Replacements in an antibody Fv against a Streptomyces STAS domain-containing protein

The target was a STAS domain-containing protein from an unclassified Streptomyces, possibly just one domain of it.

Target sequence: MLHVTARTGDHVTARLSEDVDLCSTPGLRAVGDRIIDEGCRHHTLDAHDTHRMDDTGITLLITWYSRLEQHGGTLRVIEVQAPSALCSCGSAWTQS

Starting Fv, numbered sequentially along each chain: VH: EVQLVESGGGLVQPGGSLRLSCAASGFTYSFFFAHWVRQAPGKGLEWVASIIDYVSRTSYADSVKGRFTISADTSKNTAYLQMNSLRAEDTAVYYCARSRNSKEIIFPEGFAMAYWGQGTLVTVSS VL: DIQMTQSPSSLSASVGDRVTITCRASQSINTWFAWYQQKPGKAPKLLIYSASRLQSGVPSRFSGSRSGTDFTLTISSLQPEDFATYYCQQQDLLDFIYTFGQGTKVEIK

The two are predicted to dock like this:
Amino acid sequence: MLHVTARTGDHVTARLSEDVDLCSTPGLRAVGDRIIDEGCRHHTLDAHDTHRMDDTGITLLITWYSRLEQHGGTLRVIEVQAPSALCSCGSAWTQS
Amino acid sequence: EVQLVESGGGLVQPGGSLRLSCAASGFTYSFFFAHWVRQAPGKGLEWVASIIDYVSRTSYADSVKGRFTISADTSKNTAYLQMNSLRAEDTAVYYCARSRNSKEIIFPEGFAMAYWGQGTLVTVSS
Amino acid sequence: DIQMTQSPSSLSASVGDRVTITCRASQSINTWFAWYQQKPGKAPKLLIYSASRLQSGVPSRFSGSRSGTDFTLTISSLQPEDFATYYCQQQDLLDFIYTFGQGTKVEIK
Repeated sequence: MLHVTARTGDHVTARLSEDVDLCSTPGLRAVGDRIIDEGCRHHTLDAHDTHRMDDTGITLLITWYSRLEQHGGTLRVIEVQAPSALCSCGSAWTQS
Repeated sequence: EVQLVESGGGLVQPGGSLRLSCAASGFTYSFFFAHWVRQAPGKGLEWVASIIDYVSRTSYADSVKGRFTISADTSKNTAYLQMNSLRAEDTAVYYCARSRNSKEIIFPEGFAMAYWGQGTLVTVSS
Repeated sequence: DIQMTQSPSSLSASVGDRVTITCRASQSINTWFAWYQQKPGKAPKLLIYSASRLQSGVPSRFSGSRSGTDFTLTISSLQPEDFATYYCQQQDLLDFIYTFGQGTKVEIK
């Protein structure tokens, strides 16, 4: 689930879940789409805890950016973790 | 300073194979978007393939689909292009391009081809 | 597949001229645009991304604009170092596909 940590004016900061993938995307979309519908145009998504992202996850982020850009908004994903050298999940996502 | 160095180009017969490498230096993060773009002699730029390494997502131009494979080795900060079943029309300078070096993705800046190597020549001729 | 029509294919201009190059894309939704400069024997250089945003280190005489599927690169006052070939690029980030226009060669008159 996308956890909103700050909202000031039309700027929102939210923490991404540990997984941003096929399974978690419906819950993330529900919250993120609602914030966009409410007119918040500047989104900062904190990926500090995110250790798994797949093609569905990146597609969601691109879709949110497209909606925000149409209204002069922005999307940032911050604190992206380095890929894990052990890569047990099938992708080289995070390393700390 | 970020640098991209392509290698692996050369002369090869039709039907042959080559593997191109794109080694990045000066990057502080292994997380990257990488691209291969080619330019035939006297012609314009043609996109060949792209990879978003951290989600293992790849894409190819129709002209190379099924023959070329893009990959990355995050531990070496290197992208590769495996080229099989080469044809004369694949003759070109092959450029490597990359997104910004950052632990932050600012859309759409993160997908732009911001850094380029100087290219490696592939000649397919009998 | 996304198609880009870039015009003109070449032009001649004098130092100080205003130069305009146009690209037309086959679609505009979920796509992003960039402009690149390439000098003979050199790799391309990013000038403009997101249709109108200037890349760091690029002179302010370069500007980009968008109207629907029409994308324009403008050089407000051509300088000697601006004689090069210019490429537009459409990026389809959902399908992860990139397409270059055929290029516009800007030559000294």

All structures and outcomes here were model predictions, and none was checked by experiment.

Trial 1. VH I52L + VH K103R + VL L94F. VH I52 had grazed target I58, VH K103 had hydrogen-bonded backbone to backbone with target V80, and VL L94 had rested on target I62. The model rated this design more likely to bind, making it the parent. VH L52 changed little, VH R103 added a backbone bond and salt bridge to target E79, and VL F94 spread across target I62, T63 and S66. Either gain could have helped.

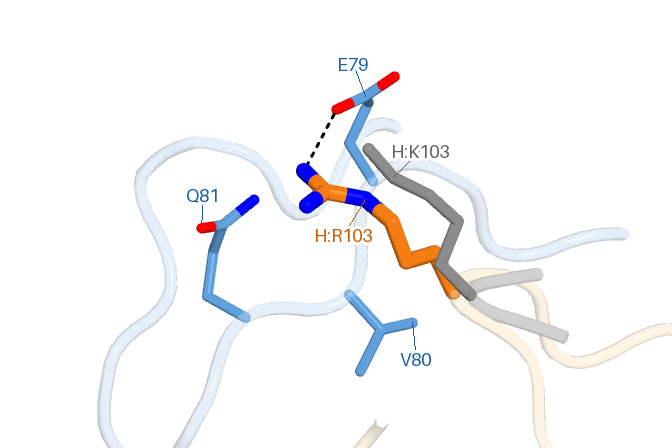
VH K103R beside target E79, V80 and Q81, with the old side chain gray, the new one orange and target residues blue. Here and below, any dashes link polar atoms that lie close in one sampled model; some don't hold up in repeat predictions, and the text doesn't count them.

Trial 2. VH S30R + VH E104L. VH S30 had brushed target A82 and P83, while VH E104 had salt-bridged target R76 and lain against I78. Binding became far less likely, by the model. VH R30 found no stable partner, and VH L104 met target V77 and I78 but could not pair with R76. Losing that bridge, and another between VH R57 and target D55, probably hurt.

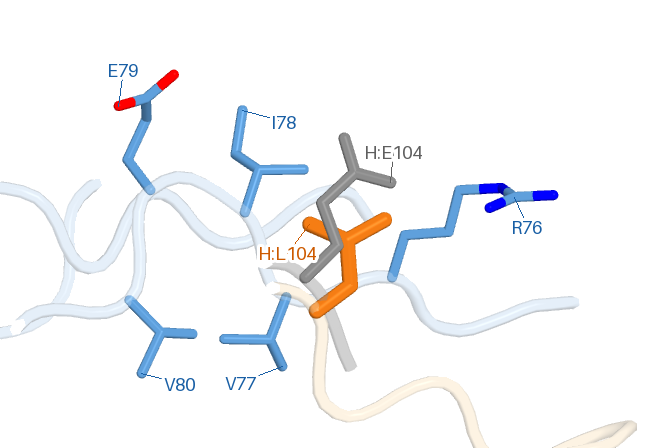
VH E104L with target R76 through V80.

Trial 3. VH E104L + VL F94Y. The VH glutamate had paired with target R76, and the VL phenylalanine had covered target I62, T63 and S66. The model judged the variant less likely to bind. VH L104 touched target R76 without offsetting its charge, and VL Y94 lost target S66. The missing salt bridge was again a suspect.

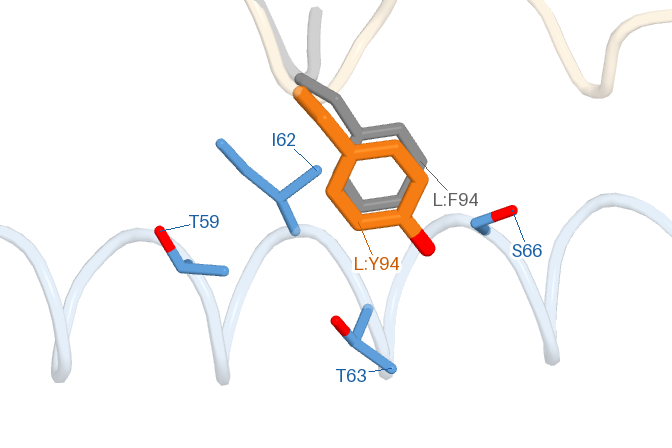
VL F94Y with target T59, I62, T63 and S66.

Trial 4. VH I106D + VH P108A. These residues had leaned on target R76 and Y65, respectively. By the model, the pair made binding more likely, and both were carried forward. VH D106 only skimmed target L75 and R76, and VH A108 kept Y65. The pose shifted, bringing VH F107 onto target V77 and VH F111 onto target Y65. Removing proline may have let the loop settle, or aspartate may have suited the nearby arginine.

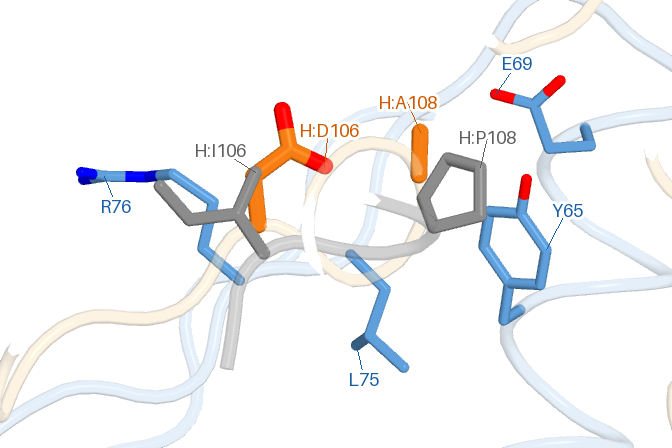
VH I106D + VH P108A with target Y65, E69, L75 and R76.

Trial 5. VH R103W + VH A108W. VH R103 had bonded to the backbone of target E79 and V80, and VH A108 had touched target Y65. The predicted chance of binding fell. In a shifted pose, VH W103 met target I58, V77 and V80, its backbone now bonding to V77, while VH W108 covered target I62 and Y65. The bulky rings apparently displaced the loop, and VH E104 lost its salt bridge.

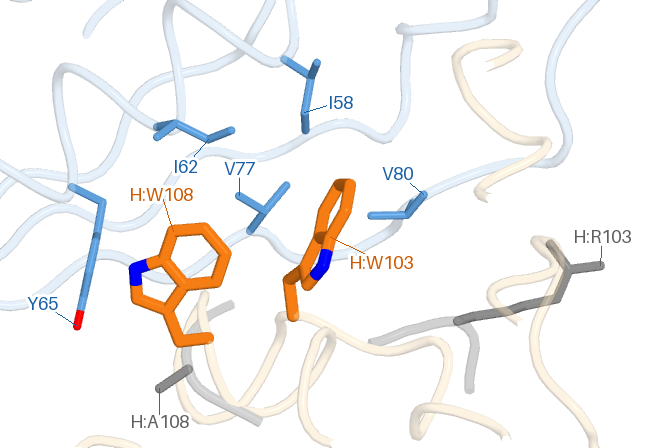
VH R103W + VH A108W with target I58, I62, Y65, V77 and V80, the old binder overlaid on the new pose.

Trial 6. VH R57Y + VL F94V. VH R57 had hardly reached target D55, whereas VL F94 had lain across target T59, I62 and T63. This combination was less likely to bind, according to the model. The pose moved and VH Y57 settled against target D55, but VL V94 held no lasting contact. Valine was probably too short to reach the helix.

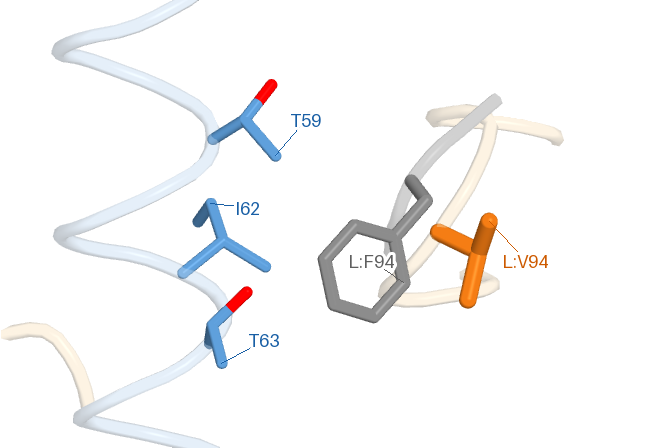
VL F94V with target T59, I62 and T63.

Trial 7. VH I105L + VL F94T. VH I105 had shared a backbone bond with target V77, and VL F94 had sat on the target helix around I62. Again the model found binding less likely. VH L105 preserved the bond, but VL T94 fell out of contact, and the shifted pose cost VH F107 and F111 some packing. This fitted a need for reach at VL 94, though the leucine could also have contributed.

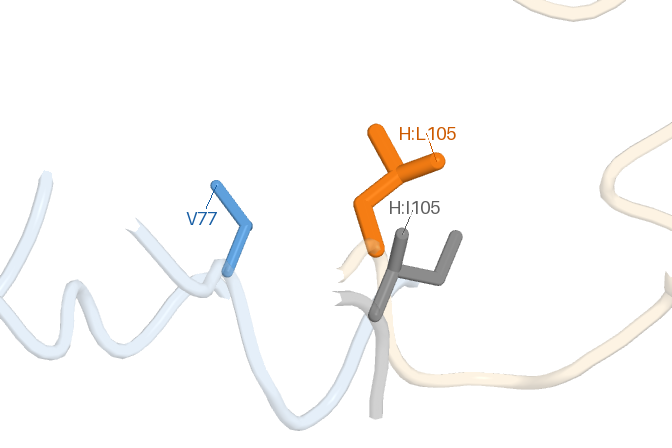
VH I105L with target V77.

Trial 8. VH V55T + VL D92Q. VH V55 had nestled against target M53, D54 and I58; VL D92 had had no regular partner. The result was more likely to bind, by the model, and became the parent. Both positions kept their contact patterns, so these did not explain the gain. The pose did shift, adding packing of VH R57 on target D55, VH I105 on target V77 and VL W32 on target Y65, while giving up some elsewhere.

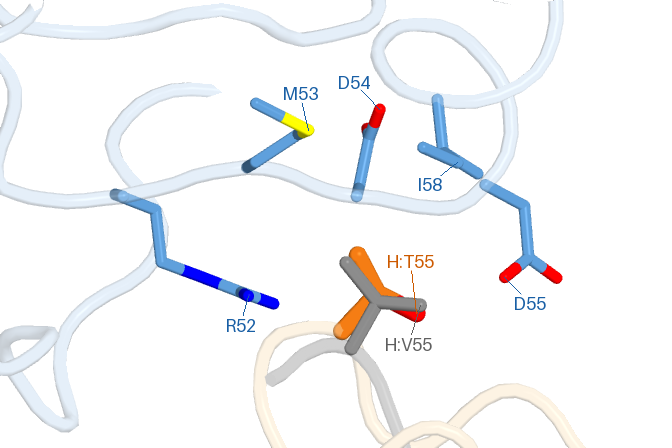
VH V55T with target R52 through D55 and I58.

Trial 9. VH R57I + VH S102M. VH R57 had lain against target D55, and VH S102 had grazed target V80. The model put this below the parent in likelihood of binding. VH I57 touched target D55 and I58, and VH M102 touched nothing consistently. VH Y54 and T55 both lost target M53, suggesting that the CDR-H2 loop had loosened.

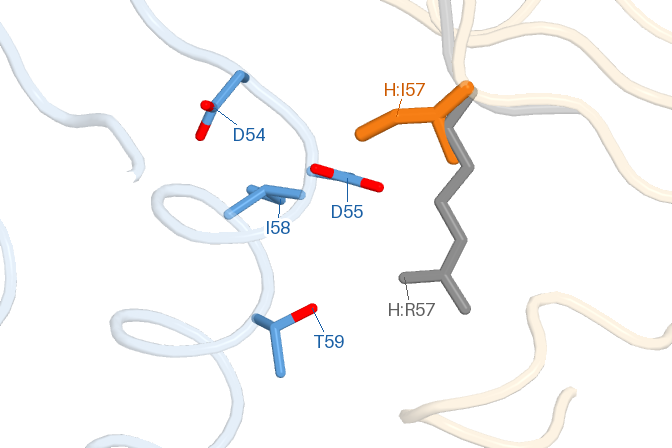
VH R57I with target D54, D55, I58 and T59.

Trial 10. VH Y54T + VH A108G. VH Y54 had contacted target M53 and P83, while VH A108 had only brushed target Y65. The modelled likelihood of binding was about unchanged, so the parent stayed. VH T54 and F31 picked up target W93, perhaps compensating for the lost ring, and VH G108 remained marginal.

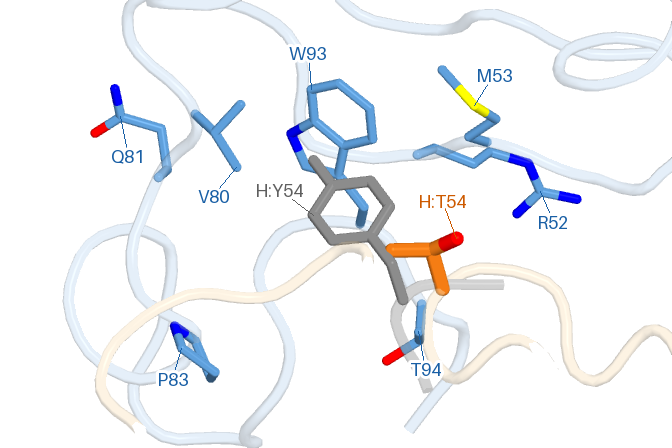
VH Y54T with target R52, M53, V80, Q81, P83, W93 and T94.

Trial 11. VH R103K + VL T31N + VL W32N. VH R103 had salt-bridged target E79, VL T31 had skimmed target Y65, and VL W32 had pressed against that tyrosine. Together they made binding less likely in the model. VH K103 kept the backbone bonds without the bridge, VL N31 hydrogen-bonded to target E69, and VL N32 scarcely reached Y65. The lost bridge or the lost aromatic packing could have been responsible.

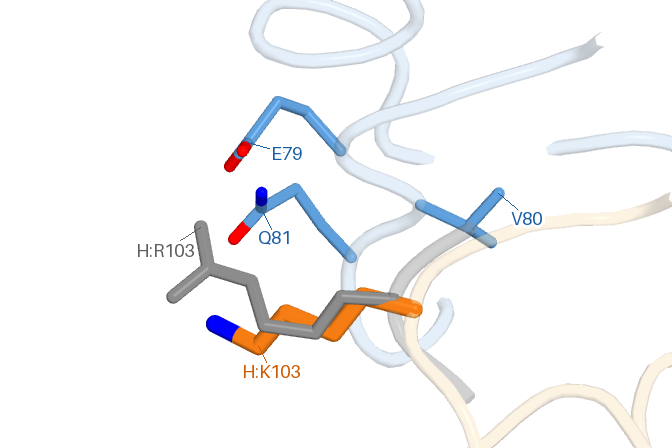
VH R103K with target E79, V80 and Q81.

Trial 12. VH L52I + VL F94M. VH L52 had rested on target I58, and VL F94 on target I62, T63 and S66. The model considered this version less likely to bind. VH I52 lost contact, and VL M94 met target T59 and I62 instead of the previous trio. Both new residues were hydrophobic, so shape probably mattered.

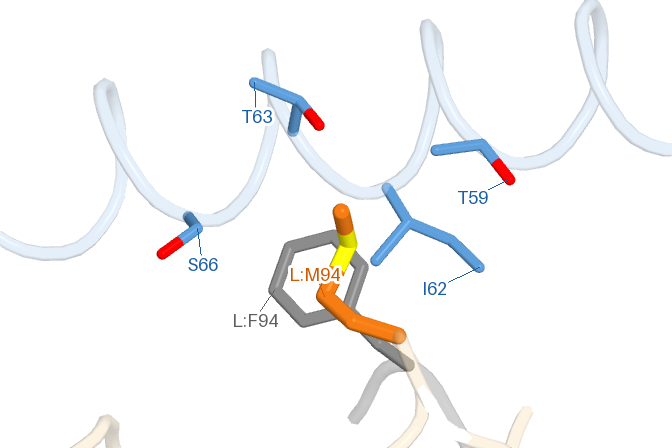
VL F94M with target T59, I62, T63 and S66.

Trial 13. VH S56G + VH E104I + VH F107I. VH S56 had lacked a stable contact, VH E104 had paired with target R76, and VH F107 had sat among target I58, L61, I62, Y65 and L75. The predicted likelihood of binding dropped sharply. VH G56 stayed out of contact and VH I104 kept only target I78. VH I107 retained the backbone bond to target L75 but lost I58, L61 and I62. An underfilled hydrophobic site probably compounded the missing salt bridge.

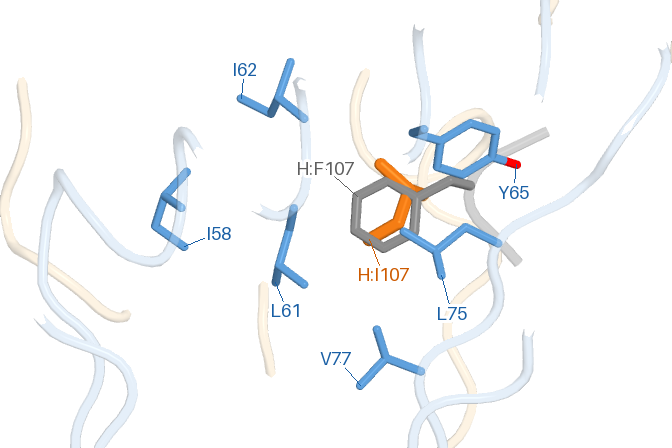
VH F107I with target I58, L61, I62, Y65, L75 and V77.

Trial 14. VH S30T + VL L93F. VH S30 had touched target P83, and VL L93 had covered target I62, Y65 and S66. The model saw binding as about equally likely, and neither was kept. VH T30 made only glancing contacts. VL F93 extended to target E69, but VL F94 lost target S66, possibly an even trade.

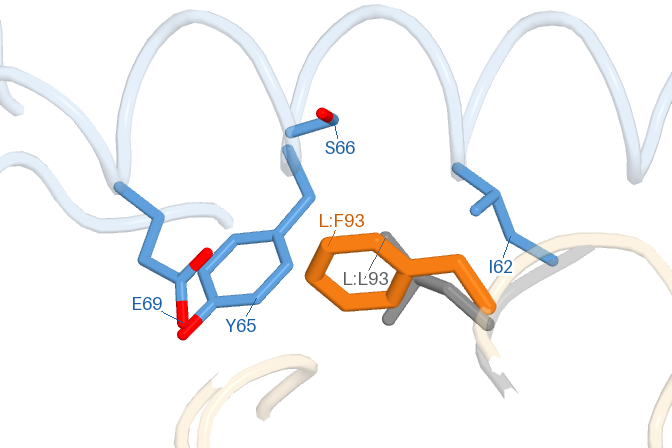
VL L93F with target I62, Y65, S66 and E69.

Trial 15. VH Y54W + VH I105D + VL T31V. VH Y54 had met target M53 and P83, VH I105 had lain on target V77 and V80 with a backbone bond to V77, and VL T31 had grazed target Y65. This design was far less likely to bind, by the model. VH W54 reached target T50, M53 and V80, and VL V31 reached target E69. VH D105 lost the isoleucine's contacts, while its neighbors lost the V80 backbone bond and R76 salt bridge. A charge facing two valines plausibly unseated the loop.

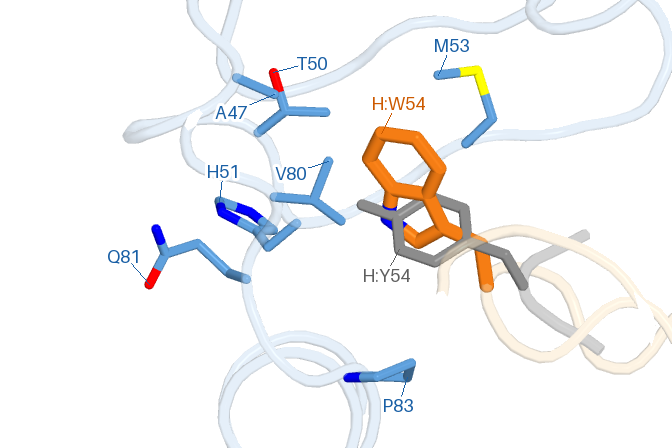
VH Y54W with target A47, T50, H51, M53, V80, Q81 and P83.

Trial 16. VH S30N + VH R103K + VL T31N. The old residues had, respectively, touched target P83, salt-bridged target E79 and brushed target Y65. Predicted binding was about as likely as before, and the parent stood. Both asparagines made only faint contacts, and VH K103 again kept the backbone bonds without the bridge. That bridge therefore seemed dispensable, pointing to VL W32N as the main cost in trial 11.

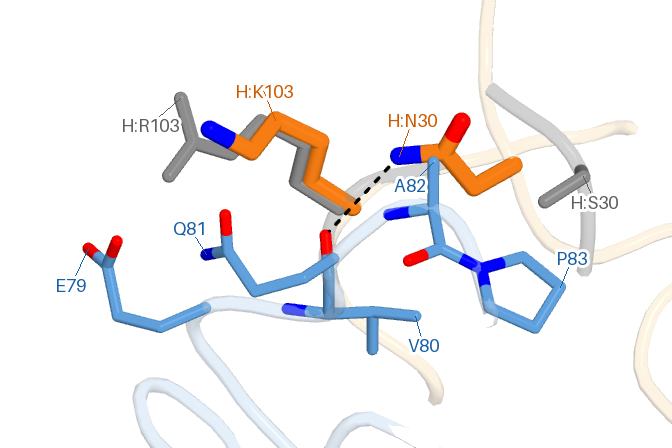
VH R103K + VH S30N with target E79 through P83.

The best design came from trial 8 and carried VH I52L + V55T + K103R + I106D + P108A and VL D92Q + L94F. By the model, it was far more likely to bind than the starting Fv, and its interface was predicted with confidence.

Final Fv: VH: EVQLVESGGGLVQPGGSLRLSCAASGFTYSFFFAHWVRQAPGKGLEWVASILDYTSRTSYADSVKGRFTISADTSKNTAYLQMNSLRAEDTAVYYCARSRNSREIDFAEGFAMAYWGQGTLVTVSS VL: DIQMTQSPSSLSASVGDRVTITCRASQSINTWFAWYQQKPGKAPKLLIYSASRLQSGVPSRFSGSRSGTDFTLTISSLQPEDFATYYCQQQQLFDFIYTFGQGTKVEIK

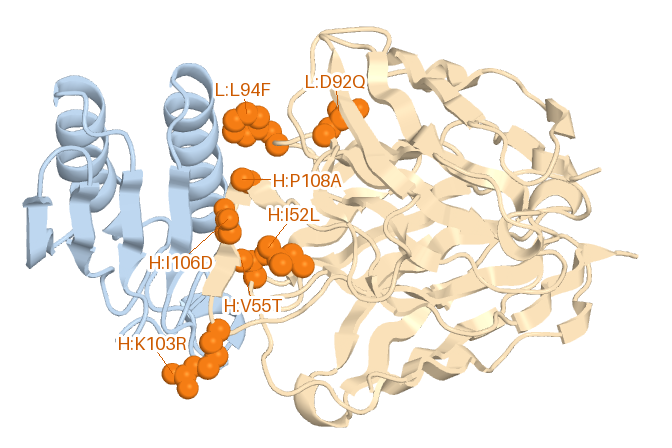
The final complex, with the target pale blue, the binder pale orange and side chains that differ from the start as orange spheres.

Since replacements always came in groups, the lessons for single positions remained inferences. The predictions favored a CDR-H3 running along the target strand, with backbone bonds from VH 103, 105 and 107 to target E79/V80, V77 and L75. They favored glutamate at VH 104 for target R76, a hydrophobic isoleucine at VH 105 for V77 and V80, and phenylalanine at VH 107 between strand and helix. On the helix, they favored VL W32 against target Y65, leucine or phenylalanine at VL 93, and phenylalanine at VL 94 over target I62, with VH L52, T55 and R57 covering the stretch from target M53 to I58.

Arginine or lysine seemed acceptable at VH 103, and small residues at VH 108. The predictions argued against losing the R76 salt bridge, putting a charge at VH 105, shrinking the key aromatics, or crowding VH 103 and 108 with tryptophans.